Researcher: The target is single-stranded DNA-binding protein from Elizabethkingia: MNSIVSITLSGNLTKDATFKAYEDKGVINFSFAVNEPGKRQDDGTYTQKTTYCNAALWISSNEGSPLLDSLKKGKSITIFTDRMPEIDVKVEGDKTFVNRNYTVKDIAL

The starting design is an 80-residue minibinder: SQEAFQRAMAVIQAAGFALFRMRRDGEISEEDAKALLRGLYRLAMALADAEEPGYAKIQRKNIKRFFNNVGMSDADLEEN

A model of the two together, with the target as the first chain:
């Protein structure tokens, strides 16, 4: 029996999506920023908490997709996935980089 | 509260995405999908408006972007 995972995320692309071809399939890779209200400030405004996420959308074609024309820097998108992200942690000097890699089941834009 | 808003929004987003998929797959009519999505949008906005003004301002933008993504133009959202 599998646990239930249901993840919906909305954000904006941080750069144009890319495509990588394999023998009989392809993948559309993109990164997006998720912005949330942070701390409330004295003037009633809120800071912004930004989380950066990576997404992979697998397709059955190795020749590209019309979706690439829509997935440009700044584009607002919503993804759905039914699995947990893969987390990569990289330490370079005194900096820690966390990559959140989602396998996208579906996308709306 | 903000916690209650977040719990409600999770349900609304899941339902909205499901309606988007049903519309795309032809399981409900375009008209029915838009009516249901509009109702969810109005509920989401009402819940945001019940929060304090600074928070509400941010969340109304987030709500509008989500509903635009799931196929509701600004005109669709304002109809009726």

How does it sit?

Modeller: Nothing here comes from an assay; structures and binding effects alike are computed predictions. From the binder's first helix, Phe17 and Phe20 lie against the target's strands around Ala108, while Arg21 and Arg24 form salt bridges with target Asp106. Binder Gln2, Glu52, Tyr55 and Ile58 gather around target Tyr46. Further along the third helix, Arg65, Phe66 and Asn69 meet the target strand carrying Ser76 and Thr78.

Researcher: Does Glu52Asp make a better or a worse binder?

Modeller: A better one, by prediction. Like glutamate, aspartate in this binder loop forms a salt bridge with target Arg40 and hydrogen-bonds and packs with target Tyr46, though it no longer packs against Arg40. The shorter acid may hold these partners with less flexibility. This becomes the working design.

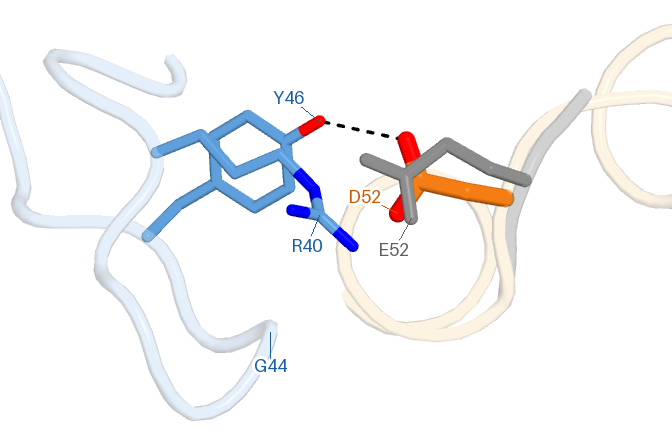
Glu52Asp, with the old side chain gray, the new one orange, and target Arg40, Gly44 and Tyr46 blue. Only one of the repeated predictions is pictured each time, with dashes for its possible hydrogen bonds; some don't hold up in repeat predictions, and the text doesn't count them.

Researcher: What's the verdict on Arg21Asp?

Modeller: Unfavourable, with far weaker predicted binding. The first helix trades a salt bridge to target Asp106 for a negative charge beside it, probably turning attraction into repulsion.

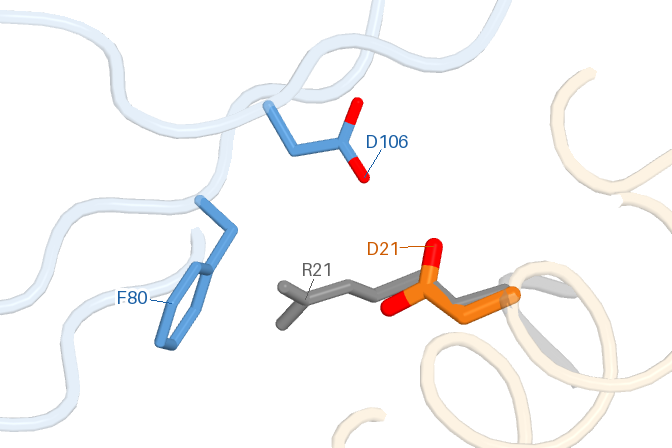
Arg21Asp beside target Phe80 and Asp106.

Researcher: Is Asn69Ile harmful or helpful to the complex?

Modeller: Very harmful, as modelled. Asparagine hydrogen-bonds to the target's backbone from Ser76 to Thr78 and to those residues' hydroxyls. Isoleucine's side chain cannot do that, but no reliable pose emerges, so the cause is uncertain.

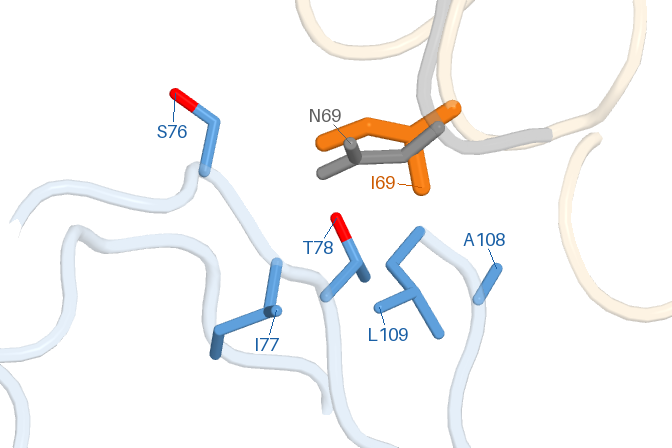
Asn69Ile with target Ser76, Ile77, Thr78, Ala108 and Leu109.

Researcher: Is the binder better or worse with Arg21Asn?

Modeller: It is predicted to be far worse. Neutral asparagine scarcely reaches target Asp106, and the salt bridge disappears. Since both replacements suffer, avoiding repulsion seems insufficient: the site appears to need arginine's reach and positive charge.

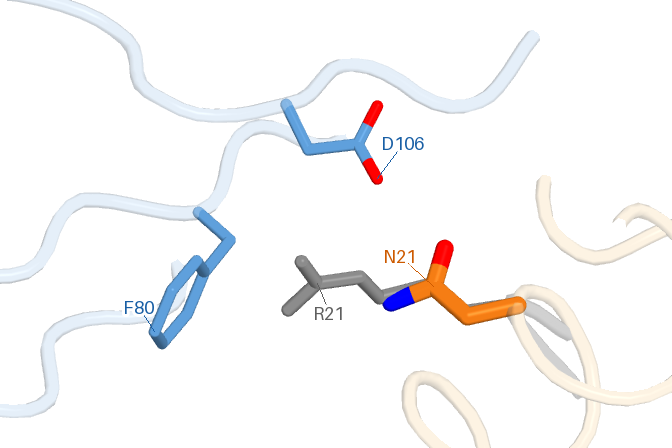
Arg21Asn beside target Phe80 and Asp106.

Researcher: How does Phe66Gln fare?

Modeller: Unfavourably, with weaker computed binding. The ring rests on target Thr78, whereas glutamine lies against target Ser10. Binder Arg65 and Asn69 gain packing with target Ser76, apparently too little to replace that nonpolar cover.

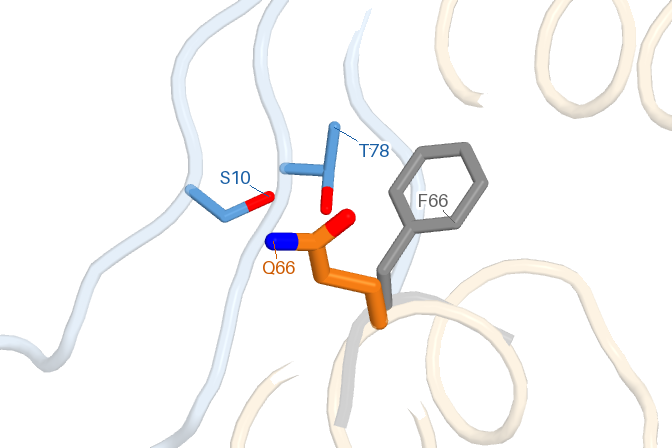
Phe66Gln near target Ser10 and Thr78.

Researcher: Does Tyr55Phe help or harm?

Modeller: Neither; the prediction is roughly neutral. Either ring sits against target Pro37 and Tyr46, suggesting that the hydroxyl adds little at this third-helix position. The working design keeps tyrosine.

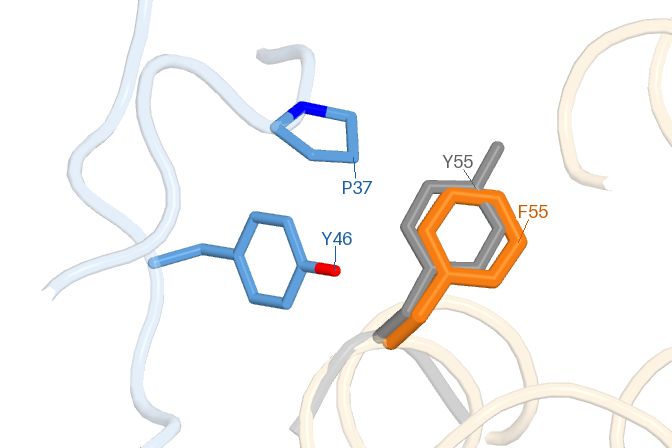
Tyr55Phe with target Pro37 and Tyr46.

Researcher: Does Ile58Phe give a better or a worse binder?

Modeller: A better one, as modelled. Isoleucine touches target Pro37 and Tyr46; the larger ring leaves Tyr46 and spreads across target Asn35, Glu36, Pro37 and Gln48. Binder Asn62 also gains a hydrogen bond to the backbone of target Asn35, and binder Asn69 settles against target Ser76. The broader fit plausibly explains the gain, and Phe58 joins the working design.

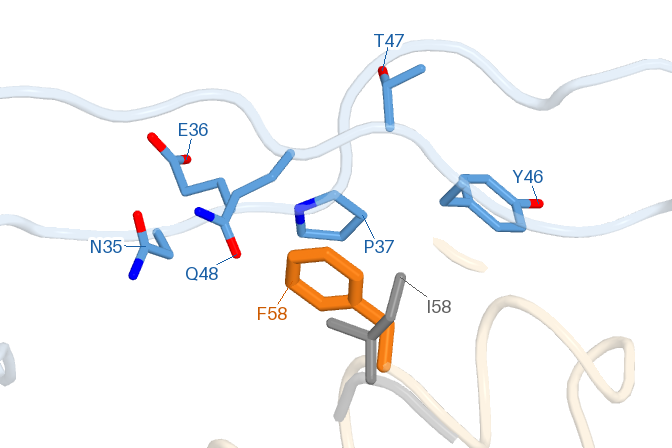
Ile58Phe among target Asn35, Glu36, Pro37, Tyr46 and Gln48.

Researcher: What's the verdict on Asn69Val?

Modeller: Neutral, with predicted binding about unchanged. Valine gives up asparagine's hydrogen bonds but nestles against target Ser76, Ile77, Thr78, Ala108 and Leu109. Meanwhile, binder Gln13 gains packing with target Thr8 and a hydrogen bond to target Ser10, which may compensate. The contacts don't explain why the similar isoleucine fares so differently, though that design lacks Phe58. Asn69 stays.

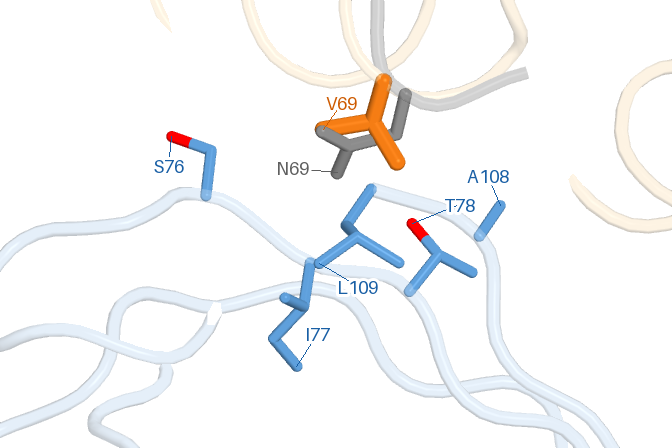
Asn69Val with target Ser76, Ile77, Thr78, Ala108 and Leu109.

Researcher: Is Tyr55Arg harmful or helpful?

Modeller: The prediction says very harmful. A flexible, charged chain replaces the ring lying against target Pro37 and Tyr46, and the binder cannot be placed with confidence. Given that phenylalanine is tolerated, the aromatic face is probably what matters.

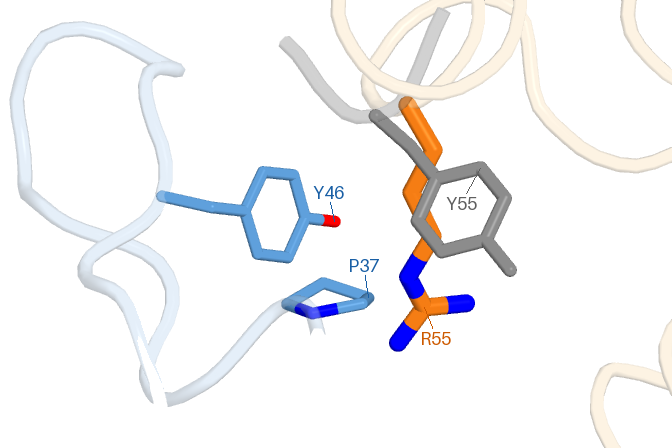
Tyr55Arg with target Pro37 and Tyr46.

Researcher: Would Arg65Gln make the binder better or worse?

Modeller: Better, by prediction. In the working design, arginine only grazes target Asn12 and Ser76. Glutamine hydrogen-bonds to both and to the backbone of target Gly11, while packing against target Ser10. Its shorter amide, able to donate and accept hydrogen bonds, seems suited to this polar patch. Gln65 is carried forward.

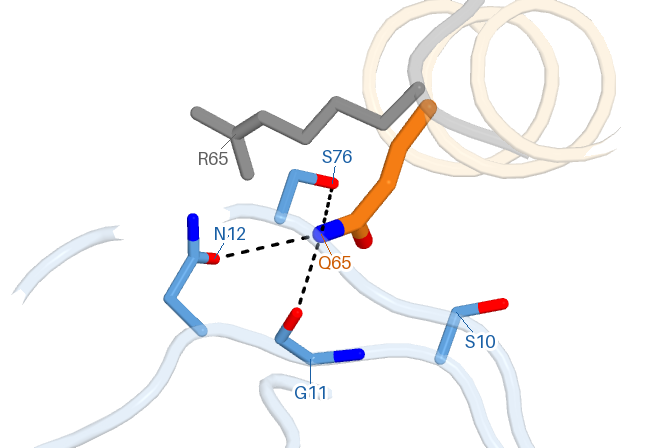
Arg65Gln among target Ser10, Gly11, Asn12 and Ser76.

Researcher: With Gln65 next door, what's the verdict on Phe66Gln?

Modeller: Unfavourable again, with weaker expected binding. Packing against target Thr78 gives way to a faint touch on target Ser10, and binder Gln65 loses its hold on target Ser10 and Gly11. New contacts from binder Gln13 and Arg21 apparently cannot make up the difference.

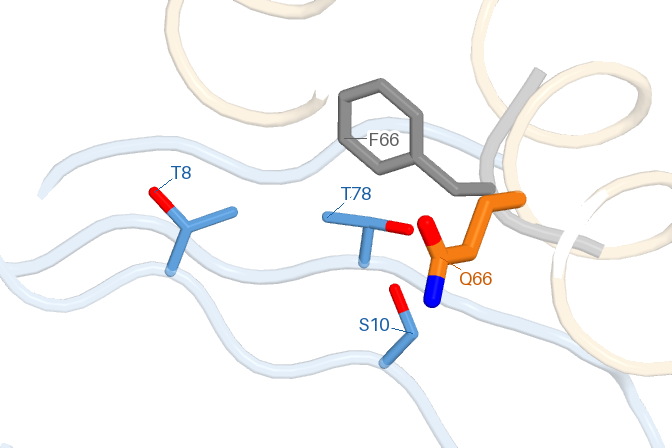
Phe66Gln near target Thr8, Ser10 and Thr78.

Researcher: Does Gln65Trp harm or help the complex?

Modeller: It harms the modelled complex. Tryptophan leans on target Asn12 and Ser76 but makes none of glutamine's hydrogen bonds. Binder Asn62 also loses its bond to target Asn35, although binder Phe17 and Asn69 pick up contacts. Polar fit seems to count for more than bulk here.

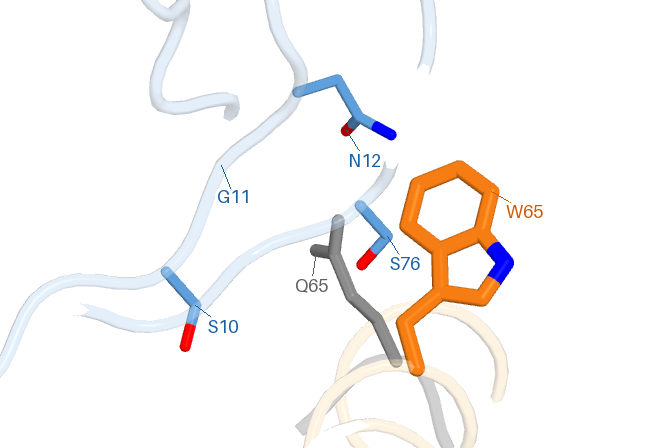
Gln65Trp among target Ser10, Gly11, Asn12 and Ser76.

Researcher: Is the design with Asp52Tyr a better or a worse binder?

Modeller: A far worse one, as computed. Tyrosine lacks the charge that pairs with target Arg40, and its bulk may crowd the loop near target Tyr46. That is only inference, since the design has no dependable pose.

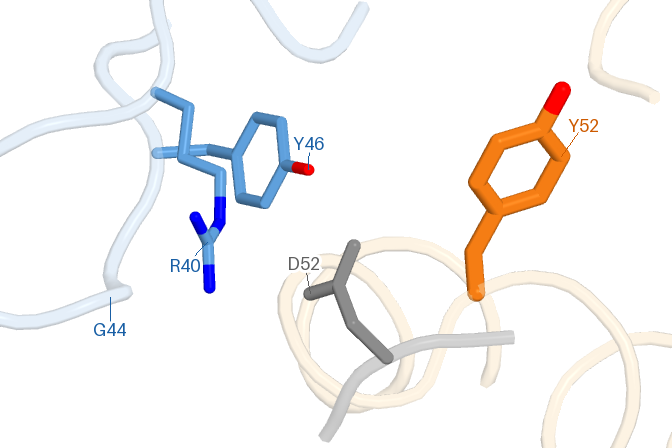
Asp52Tyr laid onto the earlier design's pose, with target Arg40, Gly44 and Tyr46.

Researcher: How does Phe66Pro come out?

Modeller: Unfavourably, with much weaker predicted binding. The ring covering target Thr78 is gone, and no convincing arrangement emerges. Proline lacks the backbone hydrogen that helices rely on, so it may also distort the third helix.

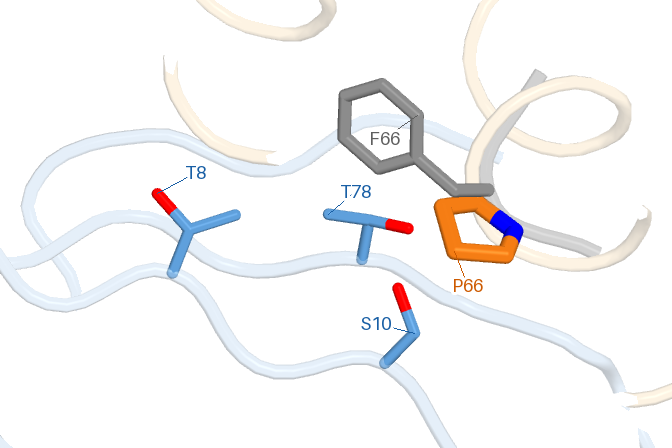
Phe66Pro near target Thr8, Ser10 and Thr78.

Researcher: Is Gln13Trp helpful or harmful?

Modeller: Harmful, by prediction. On the first helix, glutamine just brushes target Thr8, and tryptophan packs against it. However, binder Asn62 loses its hydrogen bond to target Asn35, and binder Gln65 its packing with target Ser10. The large ring may gain local contact by nudging the third helix out of place.

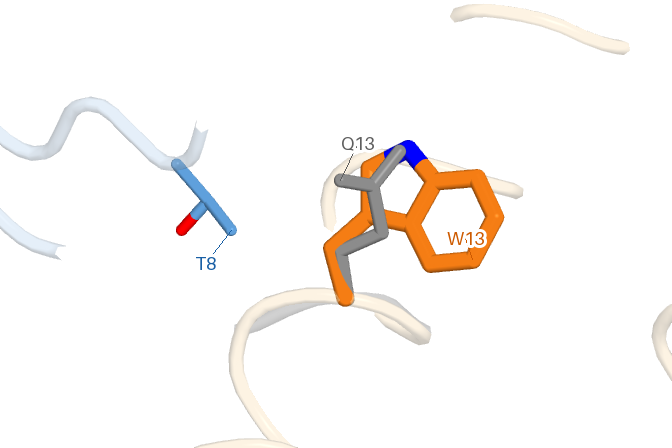
Gln13Trp beside target Thr8.

Researcher: Does Phe58Ser leave a better or a worse binder?

Modeller: A far worse one, as modelled. Small, polar serine presumably cannot replace a ring spanning target Asn35, Glu36, Pro37 and Gln48, though the binder's placement is too uncertain to show new contacts.

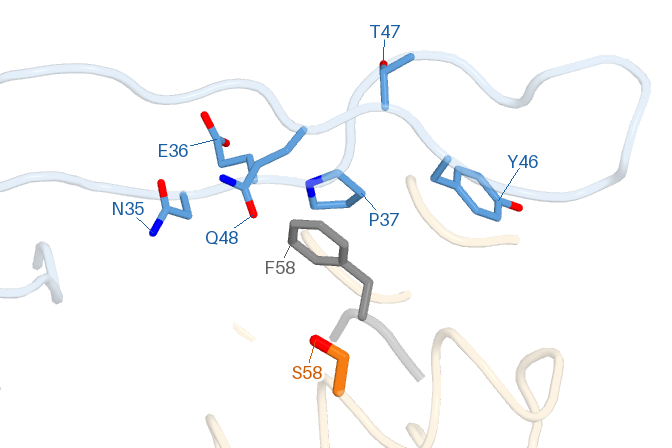
Phe58Ser among target Asn35, Glu36, Pro37 and Gln48.

Researcher: What's the verdict on Phe66Leu?

Modeller: Unfavourable, with far weaker computed binding. Leucine only skims target Ser10 and Thr78. Binder Asn62 and Gln65 lose hydrogen bonds to the target's backbone, although binder Gln13 gains contacts. Being nonpolar seems insufficient without the ring's shape; why leucine fares worse than glutamine is unclear.

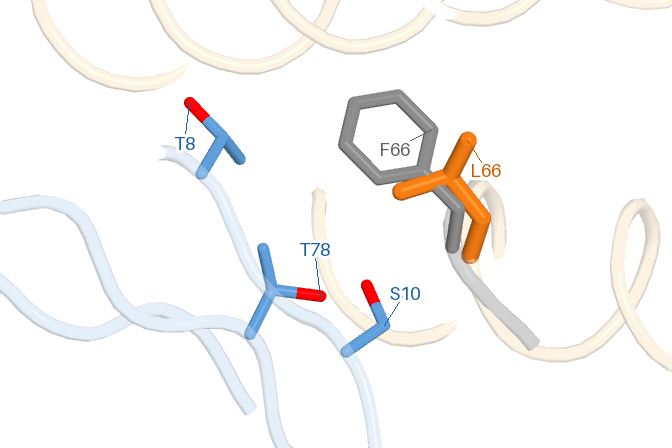
Phe66Leu near target Thr8, Ser10 and Thr78.

Researcher: Does Asn69Ala help or harm?

Modeller: It is predicted to harm greatly. Alanine keeps packing with target Ile77 and the backbone hydrogen bond to target Leu109, but the amide's bonds vanish, and binder Gln65 loses its bond to target Ser76. Alanine may offer too little packing in exchange, unlike valine, though isoleucine shows that size alone is no remedy.

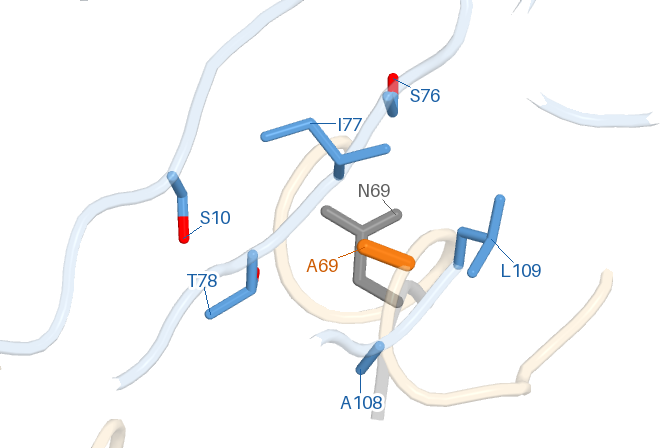
Asn69Ala with target Ser10, Ser76, Ile77, Thr78 and Leu109.

Researcher: Which design is best overall?

Modeller: The one combining Glu52Asp, Ile58Phe and Arg65Gln. It is predicted to bind far better than the start, with a confidently modelled interface. Its sequence is: SQEAFQRAMAVIQAAGFALFRMRRDGEISEEDAKALLRGLYRLAMALADAEDPGYAKFQRKNIKQFFNNVGMSDADLEEN

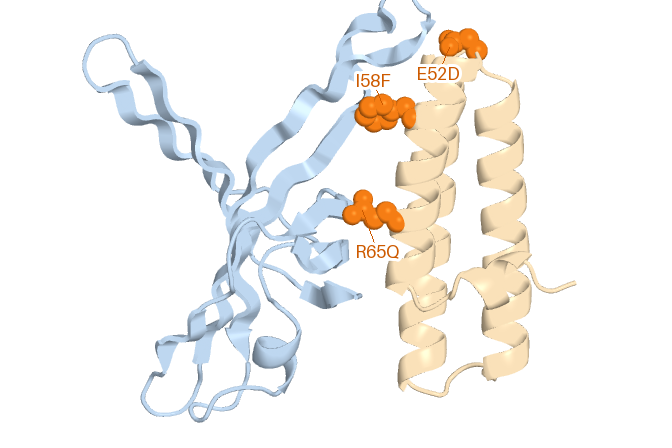
The final complex, target pale blue and binder pale orange, with the Glu52Asp, Ile58Phe and Arg65Gln side chains as orange spheres.

Researcher: What does this target want from a binder?

Modeller: The predictions favour complementary charges: binder Arg21 and Arg24 facing target Asp106, and a short acid at binder position 52 facing target Arg40. They favour aromatic rings at binder positions 55 and 58 around target Pro37, and phenylalanine at 66 over target Thr78. Binder Phe17 and Phe20 also cover the strands, though no substitution tests them.

Along the polar strand surface, they favour amides that reach hydroxyls and backbone: binder Gln65 and Asn69, with valine comparable at 69 in one setting. They argue against removing the charges at 21 or 52, replacing the third helix's contacting rings with non-aromatic residues, isoleucine or alanine at 69, and tryptophan at 13 or 65, where added bulk comes at the cost of existing hydrogen bonds.